# A nanobody on the strands of SecB

The surface that this nanobody covered on the preprotein translocase subunit SecB consisted mostly of β-strands, with a short loop and part of a helix also contributing. It mixed acidic and basic side chains with glycines, whose lack of a side chain leaves the backbone open to close approach.

Target sequence: MKPAIELERYEIEELSYVRSVDNEDLGSDNLKLAIESGMTEDRKNGKVTLKAKFVDQGENKTIVARVSGYFTINSESEQENYLVVNGAAIIFPYLRSAISMVSSLDSSDAVLIPTVNILSLLEEQAKDK

Starting nanobody sequence: DVQLVESGGGLVQPGGSLRLSCAASGFTIIRRNMGWFRQAPGKEREFIGAIEPIGGFLYYAISERGRFTISRDNSKNTLYLQMNSLRPEDTAVYYCAAAVKPFLTISDPDEYDYWGQGTLVTVSS

Computed backbone of the complex, before any changes:
């Protein structure tokens, strides 16, 4: 008995750690996530891509990760919705692991989301004017 | 010299069909991410769908699924958009686009490096 989708492989298509924060990212959420999915014309193969952008303004860090999973689709009836939801859940641990590992390479502690960073950011932006 | 030239636009009745073509020169379409976008008057450019070079994965905007089909003819180096069951709200300038490098968000127009001039599609009774 086959599952409705089977992960065949995954790829880390982008993993970036940069000691800078773009002006466009100031004052926004620390973490942005995006999901995309596609299928071959015969609808027998699927691809789910997760992209994350993590910004730590206090540490002047930006981490981007993009992971794609490649799936065999065994069920015709729920292909698109099933692929997006379940495929994302299957590959999410690889995205999380990539971000966690690259953030740990510095001598600092693991990445923490600042609790008051939005207010600090607004104050800093006011000073730069 | 990279060029994309759209054609096949025109006036069509509601419920009708059109096939848009995008002839590419200066590169081979099977080696690039290729996409279709449209822009209605007073609106932002809207993603329709795309096809990847490797594996040929097809992506469609949720609102357009089932009505529009993307295909390509490698021997003519041409991308197609088949549009069925057209409605007045499909009236727009339709653009073909190509990305040089793998992009992070296939639906984001900022990820595409080359654009055609566009072809006008008018759906009116």
């Amino acid at each position: 008995m086959k599952p409705a989708i089977e992960l065949e492989r995954y790829e880390i298509e982008e993993l970036s750690y940069v000691r800078s924060v773009d002006n466009e990212d100031l004052g926004s959420d620390n973490l942005k996530l995006a999901i995309e999915s596609g299928m071959t014309e015969d609808r027998k193969n699927g691809k789910v891509t997760l992209k994350a952008k993590f910004v730590d303004q206090g540490e002047n860090k930006t981490i981007v990760a993009r992971v794609s999973g490649y799936f065999t689709i065994n069920s015709e009836s729920e292909q698109e919705n099933y692929l997006v939801v379940n495929g994302a859940a299957i590959i999410f641990p690889y995205l999380r692991s990539a971000i966690s590992m690259v953030s740990s390479l510095d001598s600092s502690d693991a990445v923490l989301i600042p609790t008051v960073n939005i207010l600090s950011l607004l104050e800093e932006q006011a000073k730069d004017k | 010299d990279v060029q994309l030239v759209e054609s096949g636009g025109g006036l069509v009745q509601p419920g009708g069909s059109l096939r848009l073509s995008c002839a590419a020169s200066g590169f081979t379409i099977i080696r690039r991410n290729m996409g279709w976008f449209r822009q209605a008057p007073g609106k932002e450019r809207e993603f329709i769908g795309a096809i990847e070079p490797i594996g040929g994965f097809l992506y469609y905007a949720i609102s357009e699924r089932g009505r529009f089909t993307i295909s390509r003819d490698n021997s003519k180096n041409t991308l197609y958009l088949q549009m069925n069951s057209l409605r007045p709200e499909d009236t727009a300038v339709y653009y073909c686009a190509a990305a040089v490098k793998p992009f992070l968000t296939i639906s984001d127009p900022d990820e595409y490096d080359y654009w055609g001039q566009g072809t006008l599609v008018t759906v009116s009774s």

Numbering is sequential along each chain and follows no antibody scheme. At the start, the binder's CDR2 loop lay against target residues S37 to E41, N45 to K47, and Y70. Its CDR3 reached target E36 and R66, and its framework residue R65 formed a salt bridge with target E80.

All structures and binding effects here were computed rather than measured, and may be mistaken. Each mutant was made from, and compared with, the working design, meaning the best design up to that point.

## 1. F57->R/L104->F

Binder F57, in CDR2, rested against target M39, T40, N45, G46, K47 and Y70, while L104, in CDR3, leaned on target R66. Carrying F57->R/L104->F, the binder formed a predicted interaction far weaker than that of the working design.

The mutant could not be placed reliably on the target. Arginine may have brought an unwelcome positive charge beside target K47, but the two changes were not separated.

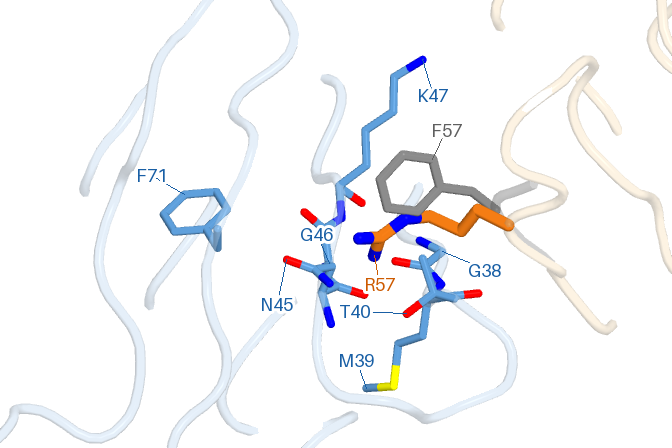
F57->R overlaid on the earlier pose, with the old side chain gray, the new one orange, and target G38, M39, T40, N45, G46, K47 and F71 blue. The close-ups each come from a single predicted structure, whose polar contacts are dashed; some don't hold up in repeat predictions, and the text doesn't count them.

## 2. E52->I

Binder E52, in CDR2, formed a salt bridge with target K47. E52->I was predicted to be a severe setback.

No dependable model of the complex emerged. Isoleucine cannot pair with a lysine's charge, so loss of the salt bridge was the likely cause.

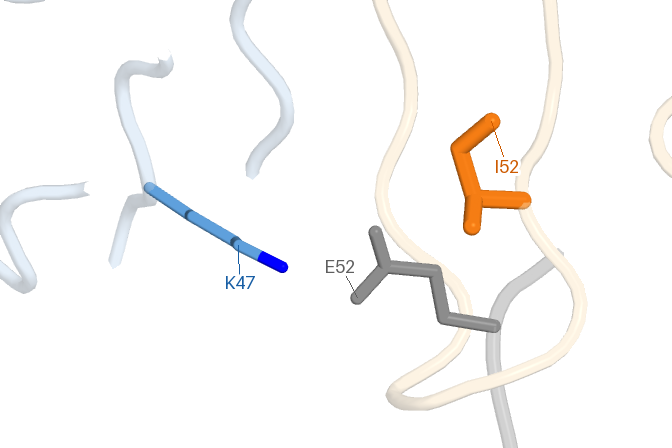
E52->I beside target K47.

## 3. T105->R

Binder T105, in CDR3, only grazed target E36 and K51. When T105->R was applied, the hold on the target was expected to weaken.

The arginine's position remained uncertain. A long cation might have been crowded here or repelled by target K51, although the threonine's faint contacts explained little.

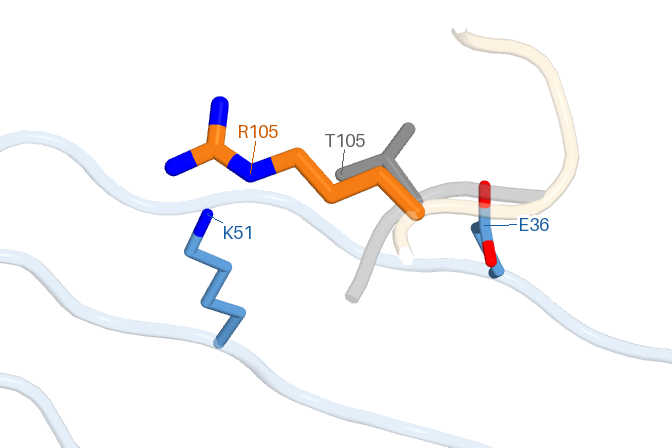
T105->R overlaid on the earlier pose, near target E36 and K51.

## 4. L58->Y/Y59->S

In CDR2, binder L58 shared a backbone-to-backbone hydrogen bond with target M39 and touched E41, while binder Y59 lay over target S37 and G38. The computed verdict on L58->Y/Y59->S was strongly detrimental.

The new contacts could not be established. Serine was probably too small to cover the strand as a ring had, and the added bulk at position 58 may have contributed.

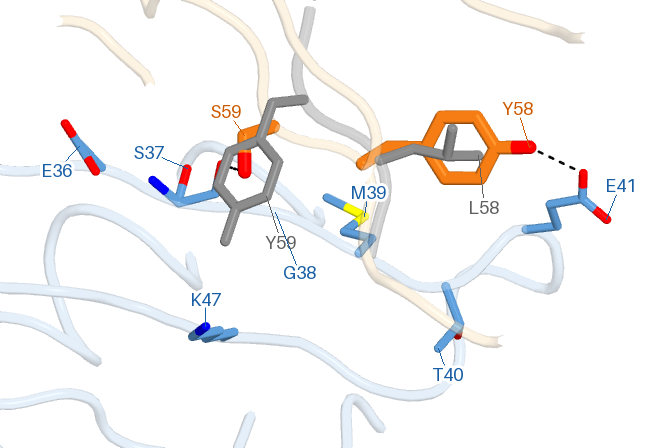
L58->Y/Y59->S with target E36 to E41 and K47.

## 5. Y59->Q/L104->K

Binder Y59 covered target S37 and G38, and binder L104 met target R66. With Y59->Q/L104->K, the modelled interaction was weaker than that of the working design, which was still the starting sequence.

The binding geometry was unresolved. Losing the flat ring, placing a lysine near the positive R66, or both could have been responsible.

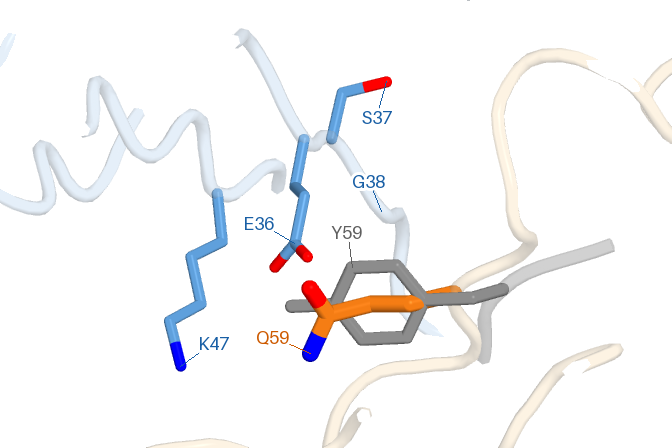
Y59->Q with target E36, S37, G38 and K47.

## 6. F103->N

Binder F103, in CDR3, had no lasting contact with the target. F103->N was a predicted improvement, and this mutant became the working design.

N103 made a backbone hydrogen bond to target R66, while binder L104 ceased to pack against that arginine. Since a backbone bond needs no particular side chain, the gain may have reflected a shift in how the loop sat.

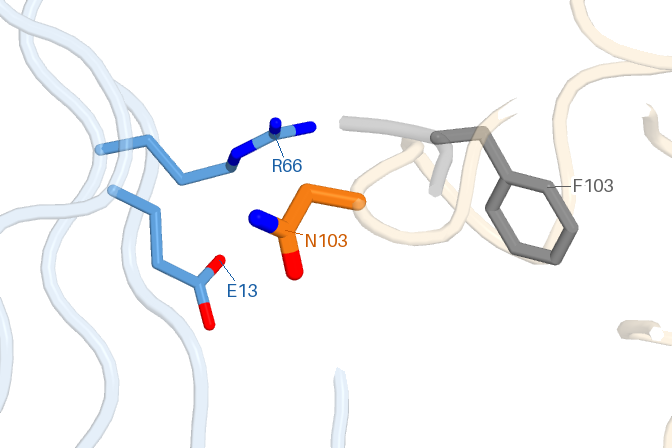
F103->N near target E13 and R66, with the old binder overlaid on the new pose.

## 7. F57->M/Y59->H

Binder F57 now touched target G38 as well as its earlier partners, and binder Y59 still lay on target S37 and G38. With F57->M/Y59->H in place, binding was expected to weaken sharply.

No trustworthy pose was found. Flexible methionine and the smaller, more polar histidine presumably made poor substitutes for two broad rings, though their separate costs were unknown.

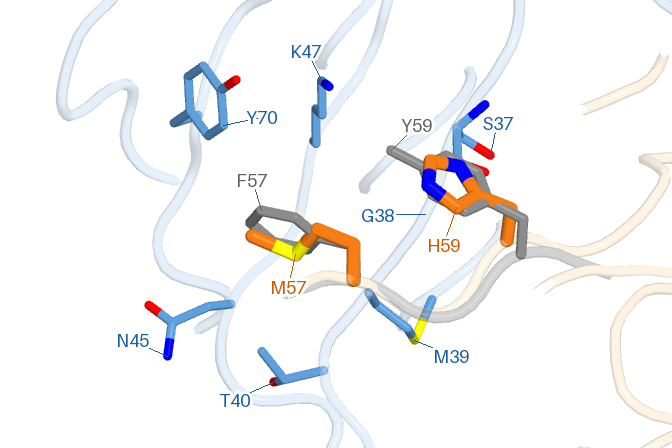
F57->M/Y59->H with target S37 to T40, N45, K47 and Y70.

## 8. P102->R/L104->I

In CDR3, binder P102 made no persistent contact, while L104 at this stage had a backbone hydrogen bond to target R66. The prediction for P102->R/L104->I was beneficial, and both changes were carried forward.

R102 likewise found no regular partner, and I104 kept the backbone bond, so the contacts did not explain the gain. Removing proline's constraint or adding a β-branched residue might have favored a more suitable loop shape.

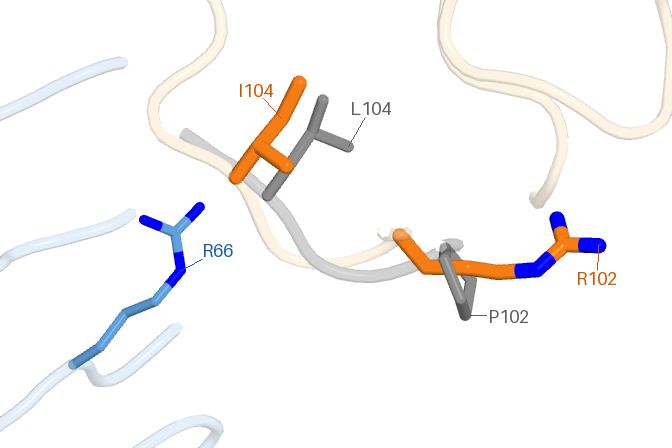
P102->R/L104->I with target R66.

## 9. L58->W/Y59->T

Binder L58 still bonded to the backbone of target M39 and touched E41, next to binder Y59 on target S37 and G38. Carrying L58->W/Y59->T, the binder had a much weaker computed interaction than the working design.

Its placement was uncertain. Tryptophan may have been too bulky to preserve the backbone pairing, or threonine too short to replace the ring.

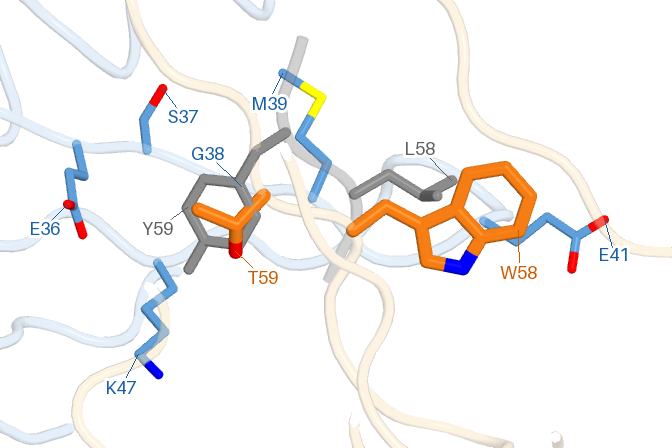
L58->W/Y59->T with target E36 to M39, E41 and K47.

## 10. G55->Y/N103->F

Binder G55, in CDR2, brushed target T40, and binder N103 by now rested against target E13. G55->Y/N103->F was predicted to be an improvement, and both changes entered the working design.

Y55 still only brushed T40. The restored F103 lay against E13 and made a backbone hydrogen bond to target R66, while binder R102 came near target K47, a potentially repulsive pairing. Because removing F103 had helped in mutant 6, its value may have depended on its altered neighbors. Alternatively, Y55 may have supplied the gain.

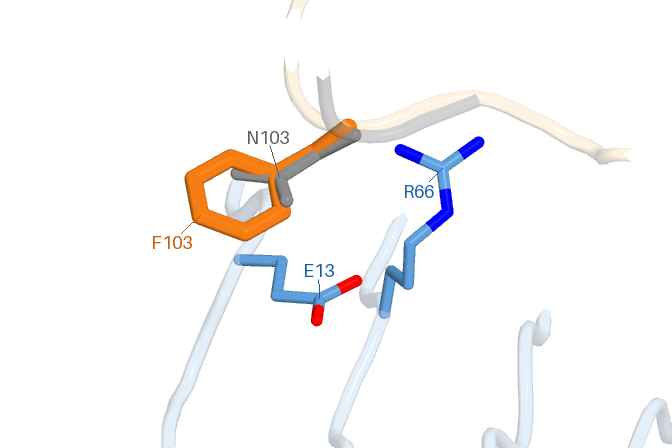
N103->F with target E13 and R66.

## 11. E52->Q/F57->L

Binder E52 lay against target K47 and paired with its charge, while binder F57 spanned target G38 to T40, N45 to K47, and Y70. When E52->Q/F57->L was applied, the interaction was expected to weaken greatly.

No reliable complex was obtained. Glutamine kept glutamate's shape without its charge, and leucine stayed hydrophobic without a ring, suggesting that the charge, the ring or both mattered.

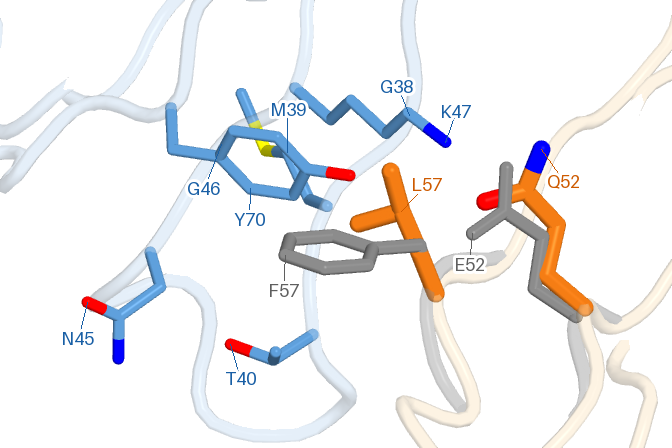
E52->Q/F57->L overlaid on the earlier pose, with target G38 to T40, N45 to K47, and Y70.

## 12. Y59->D/I104->W

Binder Y59 now covered target E36, S37 and G38, whereas binder I104 only skimmed target E36 and R66. The computed verdict on Y59->D/I104->W was highly detrimental.

The mutant's contacts remained undefined. Aspartate probably sacrificed packing while adding negative charge near E36, and tryptophan may have crowded CDR3.

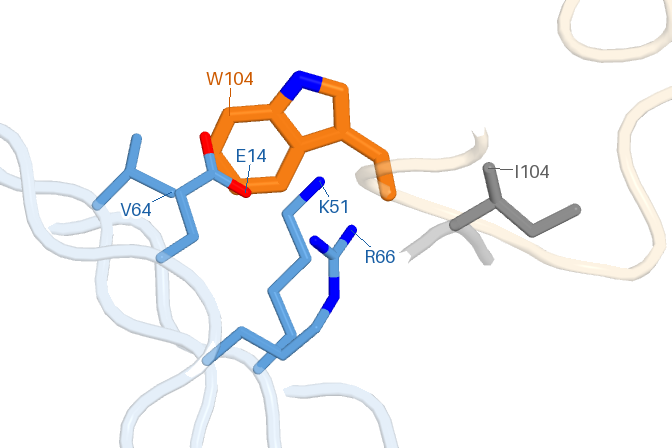
I104->W overlaid on the earlier pose, with target E14, K51, V64 and R66.

## 13. G56->F/F57->H

Binder G56 lightly touched target M39 and T40, beside the broad patch beneath binder F57. With G56->F/F57->H, the predicted interaction fell far below that of the working design.

No convincing pose resulted. CDR2 may have needed glycine's small size or backbone freedom, and histidine may have been too polar for the phenylalanine's site.

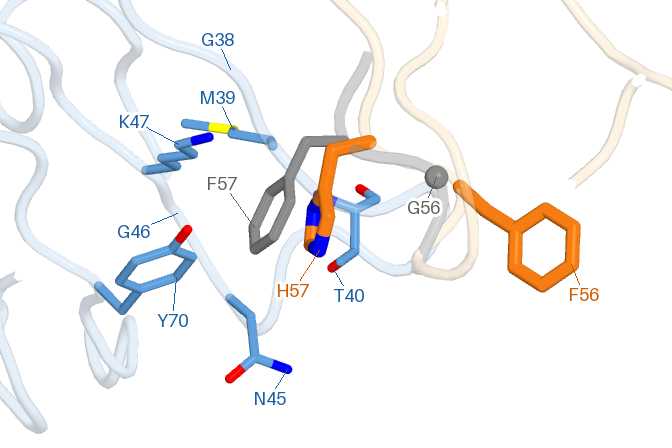
G56->F/F57->H overlaid on the earlier pose, with target G38 to T40, N45 to K47, and Y70.

## 14. F57->W/Y59->S

Together, binder F57 and Y59 covered target E36 to T40, N45 to K47, and Y70. F57->W/Y59->S was predicted to be a major setback.

The bound arrangement stayed unclear. Tryptophan may have overfilled its site, but Y59->S also featured in the poorly ranked mutant 4 and could have caused the loss alone.

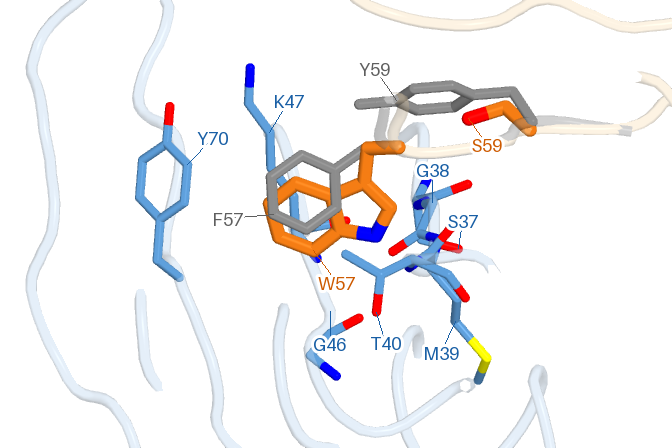
F57->W/Y59->S overlaid on the earlier pose, with target S37 to T40, N45 to K47, and Y70.

## 15. L58->D/S107->N

Binder L58 paired with the backbone of target M39 and leaned on E41. Binder S107, in CDR3, held target E36 through backbone and side-chain hydrogen bonds. Once L58->D/S107->N was applied, binding was expected to weaken drastically.

No pose could be trusted. Aspartate may have been repelled by E41, and the longer asparagine may have disturbed the bonding to E36.

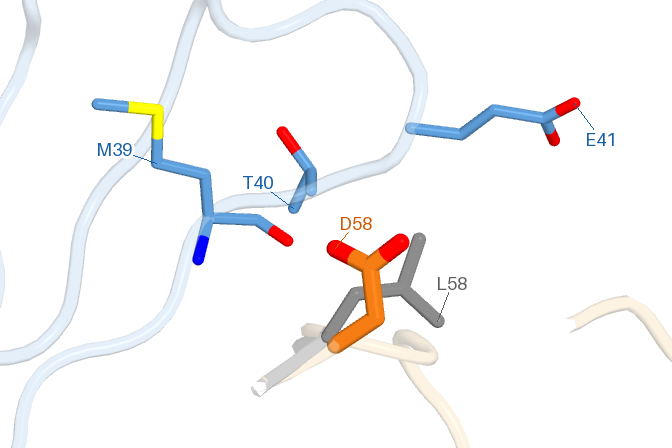
L58->D with target M39, T40 and E41.

## The resulting design and the preferences of SecB

The best design overall was mutant 10, with far better predicted binding than the start. It differed from the start by G55->Y/P102->R/L104->I, position 103 having returned to phenylalanine.

Final nanobody sequence: DVQLVESGGGLVQPGGSLRLSCAASGFTIIRRNMGWFRQAPGKEREFIGAIEPIYGFLYYAISERGRFTISRDNSKNTLYLQMNSLRPEDTAVYYCAAAVKRFITISDPDEYDYWGQGTLVTVSS

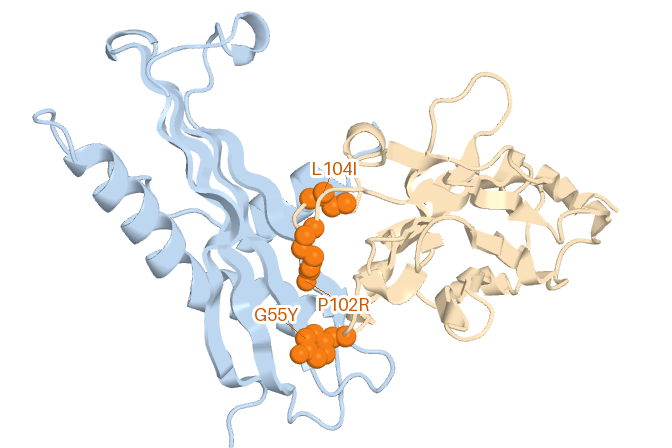
The whole final complex, with the target pale blue, the binder pale orange, and side chains that differ from the start as orange spheres.

The predictions favored a binder anchored through CDR2. They called for an acid at 52 to meet target K47, phenylalanine at 57 on the patch around target M39 and G46, leucine at 58 with its backbone bonded to M39, and tyrosine at 59 over target E36 to G38. Of these, only E52 was tested alone. Further support came from binder R65 pairing with target E80, binder F103 meeting target E13 and R66, and binder I106 and S107 hydrogen bonding to target E36.

Predicted gains came from changes at the margins of the interface, among binder positions 55 and 102 to 104. The predictions argued against neutralizing E52, putting arginine at 105, and every tested combination that replaced F57, L58 or Y59, even with another aromatic residue.